Changing a minibinder against a lactococcin 972 family bacteriocin

The binder covered one edge of a β-sheet in the target, a lactococcin 972 family bacteriocin from Lactobacillus, or possibly one domain of it. This surface comprised an exposed strand, aromatic side chains beside it and loops at either end. The starting design, a 94-residue minibinder, laid its third strand along that edge. All structures and changes in binding described here were predicted, and none was measured.

Target sequence: MAATVYAQGGTWDYGVGNTYVWSYYSHNGRTHSASVKGNYSTSSGWTRPGVTARDSATKAWMGNQSSYNVK

Starting binder sequence: HHHDGNVKVTVTIDQVGDDITLTIIIEDDDDNDFPMVMTFPLVDDPDILQKMGDEGMEALANQGKRARRKFRREFRRAARRFKRKMRRAAKKKR

Predicted structure:
């Protein structure tokens, strides 16, 4: 499954494909991040406005997570 | 700051293709919260909703006890709505 939404003033693209879980979030005015949990948890770290935060992991069989955060 | 008692938790369970999504949104007074979306396979497992609830609680481990308590309540409601929707869809196909 995959989705694109406008959220908290930014654009959030997230999903689970055949191999990966991903989270991409961009915001032009606020520091932001993207995070996932698949077979392991990871994060893009804090990303400056105007730069897309991108994060992915190999997917688990269930309970894959996608999220973003804004400062 | 001591306003951690003013928390809103929204829980949604939907089918998306061959997946079930659990969406959790936590909002409080001090900050805009971010949604978290969890994805589970749409399988014939009588325990799948229980597993989704357990995974949702684990994902909220860093949240306060009030938010987690509200998640449990809202998850039960969302799970009941989802079960009814699936039963109605199955009847219409017959």
């Amino acid at each position: 499954m995959a989705a694109t939404v406008y959220a908290q003033g930014g654009t959030w693209d997230y999903g689970v494909g055949n191999t990966y879980v991903w989270s991409y979030y961009s915001h032009n005015g606020r520091t932001h991040s993207a995070s996932v949990k698949g077979n392991y948890s990871t994060s893009s770290g804090w990303t400056r406005p105007g730069v897309t935060a991108r994060d992915s992991a190999t997917k688990a069989w269930m309970g894959n997570q996608s999220s973003y955060n804004v400062k | 700051h001591h306003h951690d008692g003013n928390v809103k938790v929204t829980v949604t369970i939907d089918q998306v293709g061959d997946d079930i999504t659990l969406t959790i949104i936590i909002e409080d007074d001090d900050d805009n919260d971010f949604p978290m979306v969890m994805t589970f396979p749409l399988v014939d497992d009588p325990d799948i909703l229980q597993k989704m609830g357990d995974e949702g609680m684990e994902a909220l481990a860093n949240q306060g006890k009030r938010a987690r308590r509200k998640f449990r309540r809202e998850f039960r409601r969302a799970a009941r709505r989802f079960k009814r929707k699936m039963r109605r869809a199955a009847k219409k196909k017959r």

Round 1. Histidine in place of the binder's Pro35, with aspartate in place of Val43, appeared to leave the modelled binder far better at binding. Position 35, in the third strand, still lay against the target's Trp12 and Tyr68, but now also hydrogen-bonded to Tyr68, including backbone to backbone. Proline lacks an amide hydrogen, so replacing it plausibly extended the strand pairing. Loop position 43 had no lasting target contact either way. Both changes were carried forward into the best design so far.

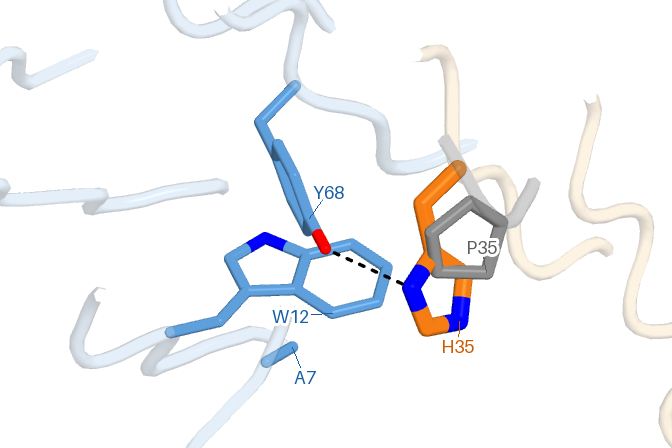
Histidine in place of Pro35 near the target's Ala7, Trp12 and Tyr68, with the old side chain gray, the new one orange and target residues blue. In every panel, a dashed line is a polar contact in that particular model; the discussion ignores those that don't recur across predictions.

Round 2. The predicted effect of leucine in place of the binder's Phe34 and asparagine in place of His35 was about neutral. Leu34 lost the ring's contact with the target's Ser67. Asn35 gave up the target's Trp12 but kept the bonds to Tyr68 and added one to Gln8, suggesting that a small polar residue could serve here. Neither change was kept.

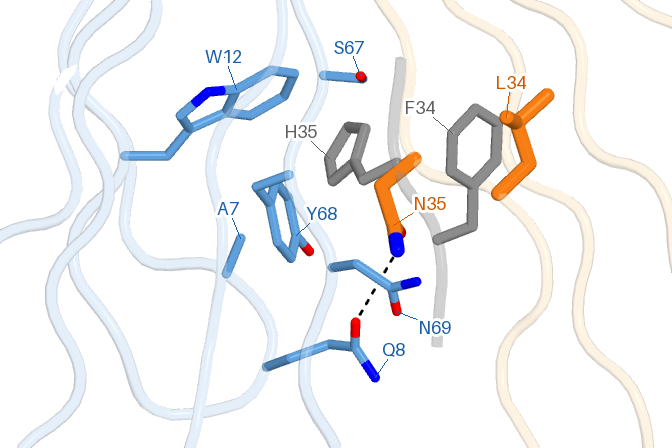
Asparagine in place of His35 and leucine in place of Phe34, near the target's Gln8, Trp12, Ser67 and Tyr68.

Round 3. Isoleucine in place of the binder's Glu27, asparagine in place of His35 and glutamine in place of Met36 were expected to weaken binding greatly, and were dropped. No reliable complex emerged. Previously, second-strand Glu27 had hydrogen-bonded to the target's Gln8, and Met36 had rested on the target's Gln65 and Ser67. Since Asn35 had been tolerated in round 2, suspicion fell on the other two changes.

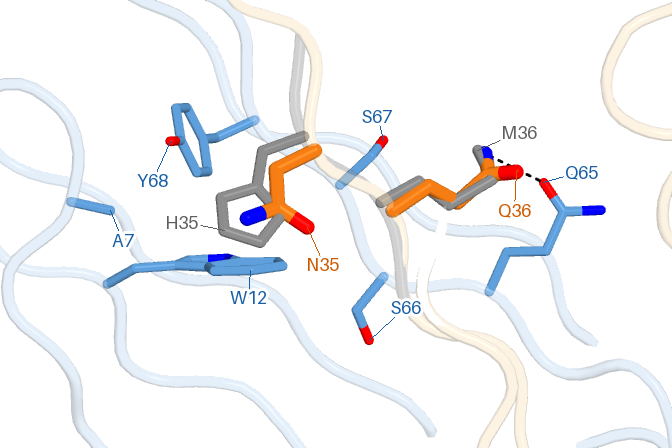
Asparagine in place of His35 and glutamine in place of Met36, near the target's Trp12, Gln65, Ser67 and Tyr68.

Round 4. With asparagine in place of the binder's Asp33, aspartate in place of Met36 and glutamine in place of Met38, the predicted interface was far poorer than that of the best design so far. Neutral Asn33 lost the salt bridge to the target's Arg30. Asp36 no longer reached the target's Gln65, though Gln38 did. New salt bridges from the binder's Glu55 and Glu58 to the target's Lys37 evidently did not compensate, and the variant was discarded.

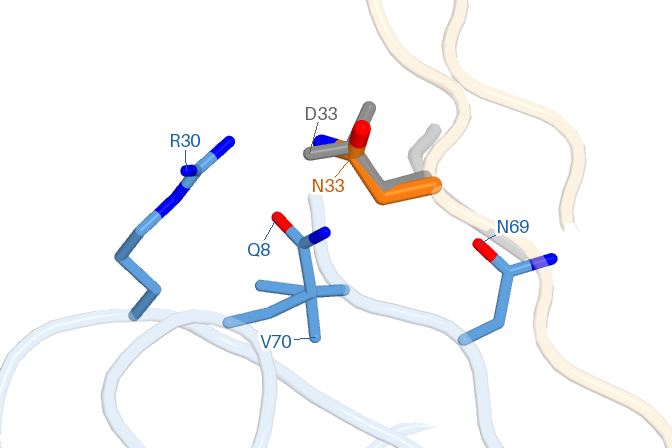
Asparagine in place of Asp33, near the target's Gln8, Arg30, Asn69 and Val70.

Round 5. In the model, aspartate in place of the binder's Asn32 and methionine in place of Phe40 left binding much the same. Loop residue Asp32 stayed against the target's Lys71 and also touched Trp46. Met40, in the third strand, covered the target's Met62 and Gly63 as the ring had, so aromaticity seemed unnecessary there. The pair was not adopted.

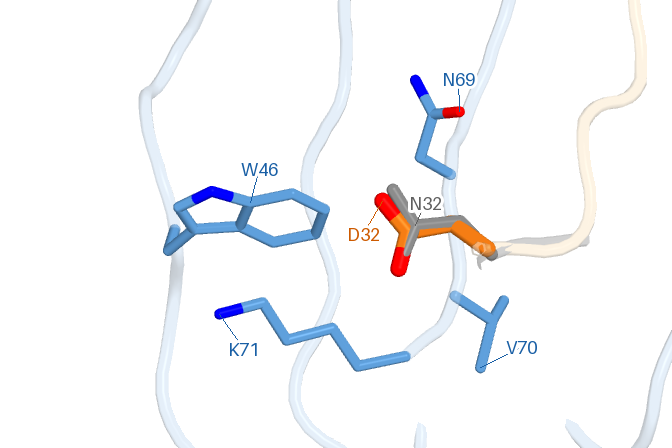
Aspartate in place of Asn32, near the target's Trp46, Asn69, Val70 and Lys71.

Round 6. The computed effect of isoleucine in place of the binder's Phe34, leucine in place of Met38 and tryptophan in place of Phe40 was detrimental. Ile34 left the target's Ser67 and only grazed Tyr68 and Asn69, while Leu38 and Trp40 kept their predecessors' partners. The binder's Met36 and Pro41 lost the target's Gln65 and Met62, respectively, perhaps because the new shapes unsettled the strand. All three were set aside.

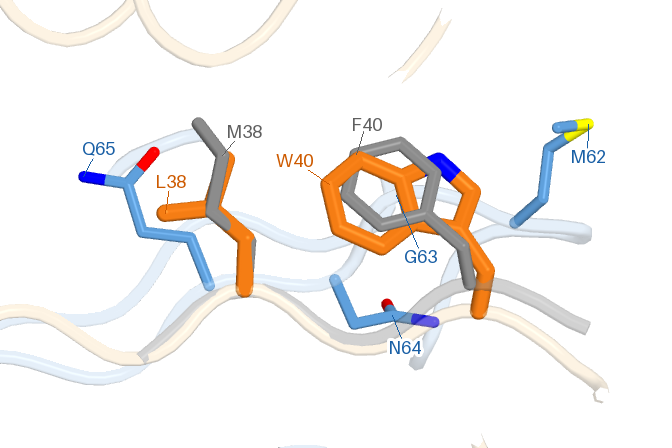
Tryptophan in place of Phe40 and leucine in place of Met38, near the target's Met62, Gly63 and Gln65.

Round 7. Glutamate in place of the binder's Ile25, tyrosine in place of His35 and tryptophan in place of Val37 were predicted to weaken binding sharply. Second-strand position 25 lost its faint contact with the target's Gln8. Tyr35 hydrogen-bonded to Gln8, and Trp37 spread across the target's Met1, Tyr14, Gly15 and Val16, but neither retained contact with the target's Trp12. Two larger rings may have fitted poorly beside it. None was retained.

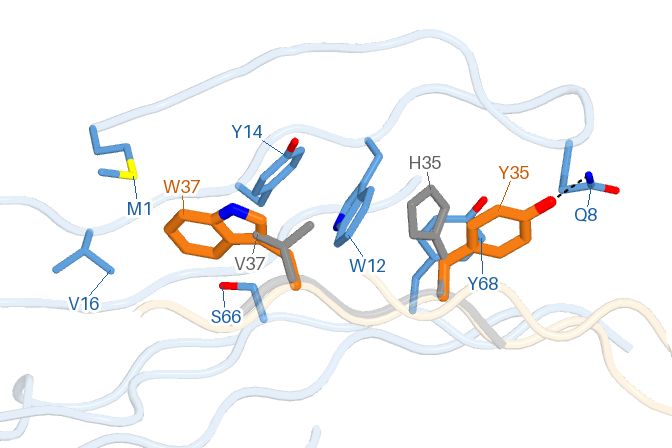
Tryptophan in place of Val37 and tyrosine in place of His35, near the target's Gln8, Trp12, Tyr14 and Tyr68.

Round 8. Glutamate in place of the binder's Asp33, with leucine in place of Ala59, gave a much poorer modelled interface and was rejected. Although still acidic, the longer Glu33 lost both the salt bridge to the target's Arg30 and the backbone bond to Val70, so reach seemed to matter alongside charge. The binder's His35 also lost its backbone pairing with the target's Tyr68. Leu59, in the helix, only brushed the target's Gln65, as alanine had.

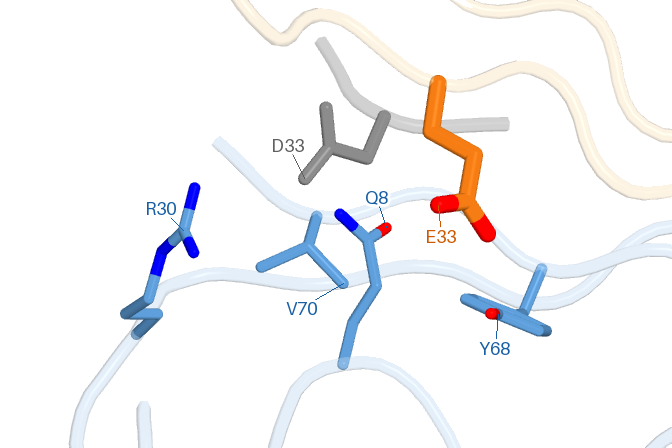
Glutamate in place of Asp33, near the target's Gln8, Arg30, Tyr68 and Val70.

Round 9. Phenylalanine in place of both the binder's Ile25 and Val37, with tyrosine in place of Phe40, left predicted binding no better or worse. Phe25 settled against the target's Gln8. Phe37 kept the target's Trp12 and Tyr14 and added Met1, while Tyr40 still covered the target's Met62 and Gly63. The extra aromatic surface was accommodated without apparent benefit, and the best design so far stood.

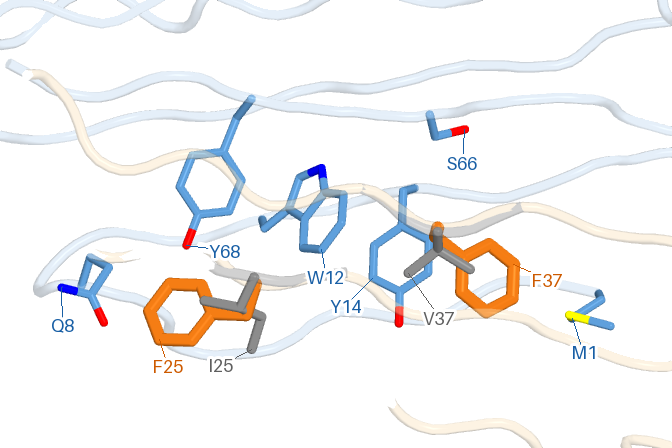
Phenylalanine in place of Val37 and of Ile25, near the target's Met1, Gln8, Trp12 and Tyr14.

Round 10. The predicted effect of phenylalanine in place of the binder's Val37 and leucine in place of Met38 was strongly detrimental, and both were dropped. The binder could not be placed with confidence. Val37 had sat against the target's Trp12 and Tyr14, and Met38 against its Gln65. Given round 9, tolerance of Phe37 apparently depended on the accompanying changes.

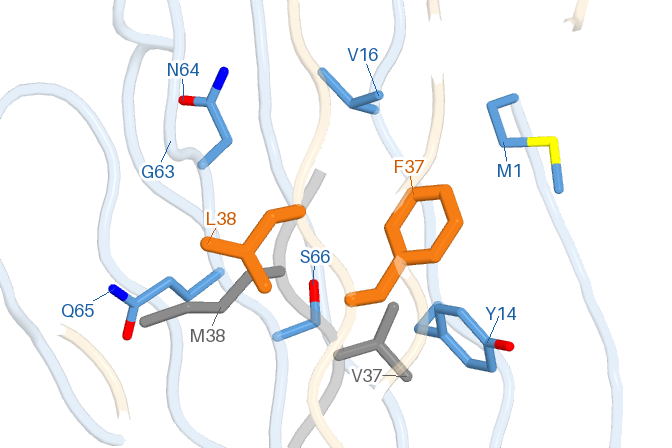
Phenylalanine in place of Val37 and leucine in place of Met38, near the target's Tyr14, Gln65 and Ser66.

Round 11. Asparagine in place of the binder's Glu27, with glutamine in place of both Phe34 and Phe40, was expected to weaken binding. Asn27 preserved the hydrogen bond to the target's Gln8. Gln34 shifted from the target's Ser67 to Asn69, and Gln40 held the target's Met62 but not Gly63. Exchanging two hydrophobic rings for amides probably reduced nonpolar burial. The changes went no further.

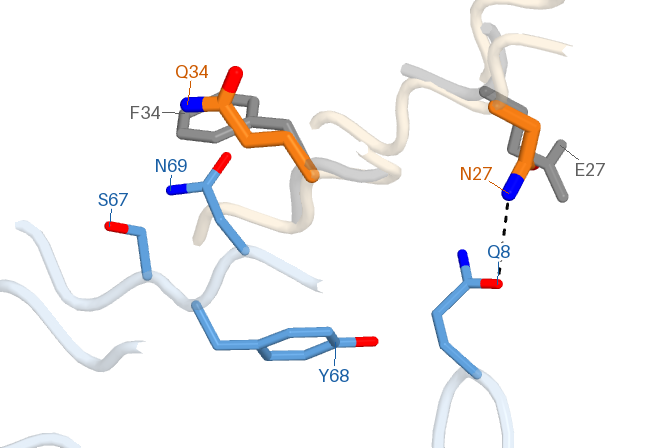
Glutamine in place of Phe34 and asparagine in place of Glu27, near the target's Gln8, Ser67 and Asn69.

Round 12. With isoleucine in place of the binder's Val37, arginine in place of Met38 and valine in place of Pro41, the predicted interface fell far below the best design so far. No trustworthy arrangement was found, and the variant was abandoned. Pro41 had ended the third strand against the target's Met62. Arg38 might have been repelled by the target's Lys37, but the cause could not be isolated.

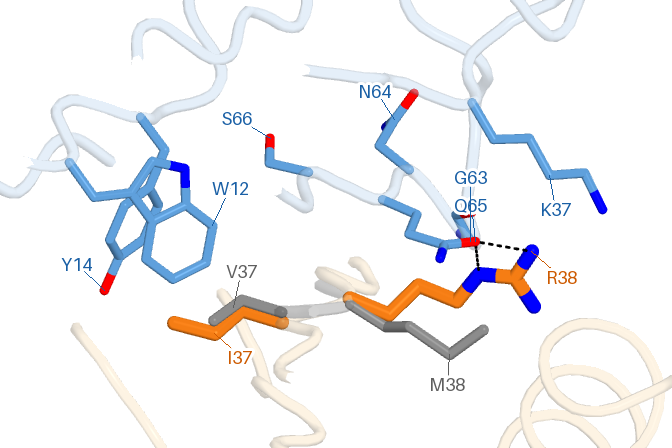
Isoleucine in place of Val37 and arginine in place of Met38, near the target's Trp12, Tyr14, Lys37 and Gln65.

Round 13. In the model, methionine in place of both the binder's Phe40 and Ala59 made binding far worse, and the pair was discarded. Met40 touched the target's Met62 but lost Gly63, while Met59 pressed on the target's Gln65, which alanine had hardly reached. Because Met40 had been tolerated in round 5, crowding by the larger helix residue was the likelier cause.

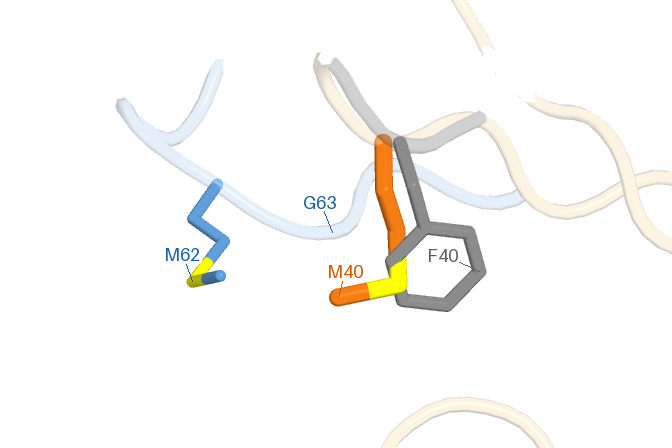
Methionine in place of Phe40, near the target's Met62 and Gly63.

Round 14. The computed effect of lysine in place of the binder's Pro41 and leucine in place of Ala59 was severely detrimental. The model gave no dependable complex to inspect. A flexible, charged side chain had replaced the rigid ring beside the target's Met62, and position 59 had again been enlarged. Either could have been responsible, and neither was kept.

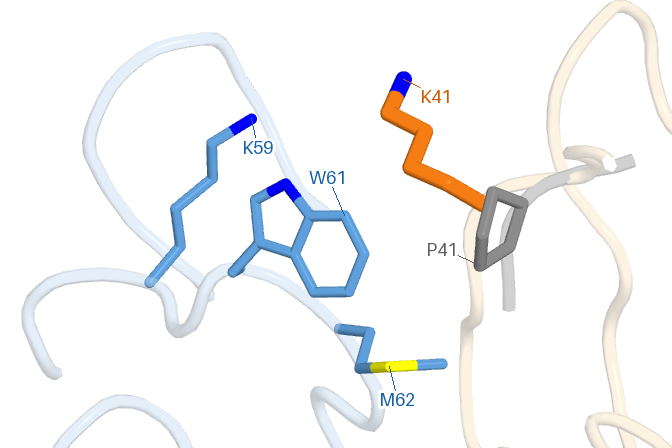
Lysine in place of Pro41, near the target's Lys59, Trp61 and Met62.

Round 15. Isoleucine in place of the binder's Val16, phenylalanine in place of His35 and glutamate in place of Met38 were expected to weaken binding greatly. The binder's placement became uncertain, and the set was rejected. First-strand Val16 had touched the target's Met1. Phenylalanine lacked histidine's side-chain hydrogen-bonding groups beside the target's Tyr68, and glutamate brought charge to a packing position, both plausible costs.

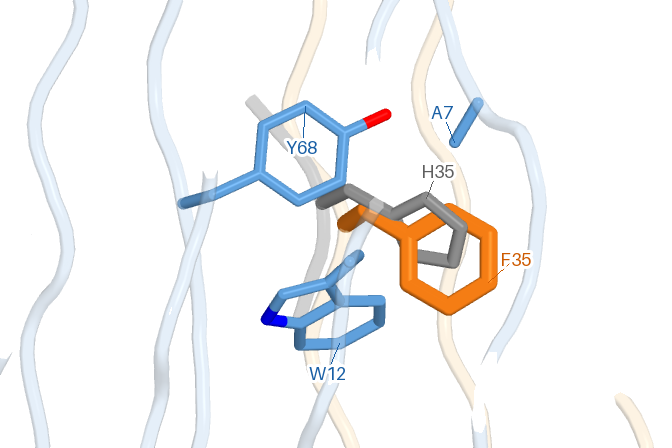
Phenylalanine in place of His35, near the target's Ala7, Trp12 and Tyr68.

Round 16. Methionine in place of the binder's Glu27, leucine in place of Met38 and alanine in place of Lys51 gave a predicted interface about equal to the best design so far. Met27 lost the bond to the target's Gln8, Leu38 stayed on its Gln65, and helix residue Ala51 lay against its Met62, which lysine had only skimmed. Backbone bonds to the target's Tyr68 and Val70 disappeared, perhaps offset by new packing on its Met1 and Val16. Nothing was carried forward.

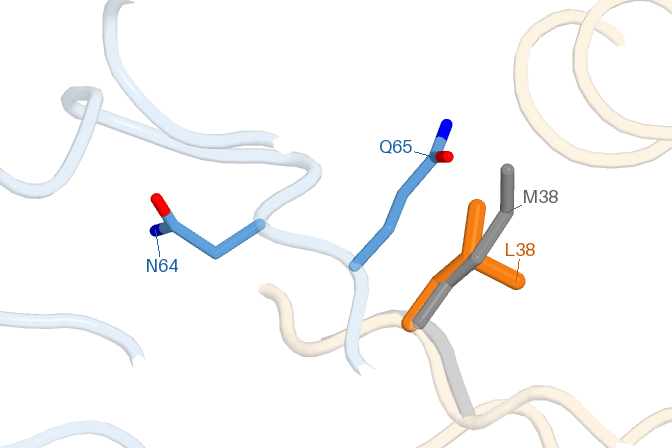
Leucine in place of Met38, near the target's Asn64 and Gln65.

Round 17. Glutamate in place of the binder's Gln15, methionine in place of Ile26 and aspartate in place of Pro41 appeared to leave the modelled binder far worse at binding. Positions 15 and 26, in the first and second strands, had no persistent target contact before or after. Asp41 lost the target's Met62 and scarcely touched Trp61. A carboxylate probably suited this hydrophobic loop poorly, although effects on the binder's fold remained possible. All were dropped.

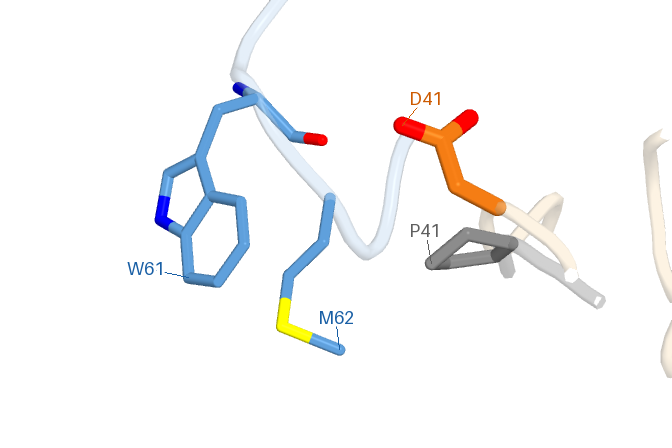
Aspartate in place of Pro41, near the target's Trp61 and Met62.

Round 18. The predicted effect of methionine in place of the binder's Phe40, valine in place of Asp43 and lysine in place of Gln63 was favorable, and all three were kept. Met40 covered the target's Met62 and Gly63 as before. Val43 still made no regular contact, and loop residue Lys63 came within grazing distance of the target's Asn69. The binder's Met38 gained the target's Gly63, and its Glu55 formed a salt bridge with the target's Lys37. These small shifts did not single out a cause.

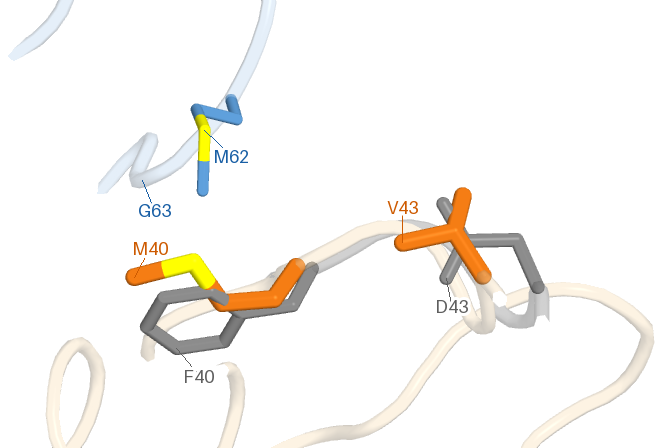
Methionine in place of Phe40 and valine in place of Asp43, with the target's Met62 and Gly63.

The round 18 design was the best overall, with a confidently modelled interface and far better predicted binding than the start. It differed from the start only at His35, Met40 and Lys63. The return to Val43 suggested that histidine had supplied the gain in round 1.

Final binder sequence: HHHDGNVKVTVTIDQVGDDITLTIIIEDDDDNDFHMVMTMPLVDDPDILQKMGDEGMEALANKGKRARRKFRREFRRAARRFKRKMRRAAKKKR

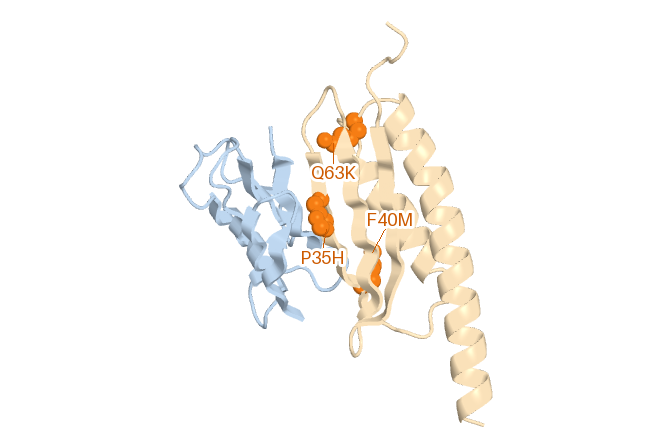
The final complex, with the target pale blue, the binder pale orange and side chains differing from the start as orange spheres.

For this target, the predictions favored a paired strand, with the binder's Asp33, His35, Val37 and Thr39 bonding to the target's backbone at Val70, Tyr68, Ser66 and Gly63–Asn64, respectively. On the binder, they favored a short acid at 33 to meet the target's Arg30, and histidine or possibly asparagine at 35. Compact valine was the safest choice at 37, against the target's Trp12 and Tyr14. Hydrophobic side chains suited binder positions 34, 36, 38 and 40, with phenylalanine at the first and methionine at the rest, followed by proline at 41 against the target's Met62.

The predictions argued against proline or large aromatics at binder position 35, polar or charged residues at 36 and 38, replacing Asp33 or Pro41, and enlarging Ala59. Because every change was made in combination, each of these preferences remained an inference.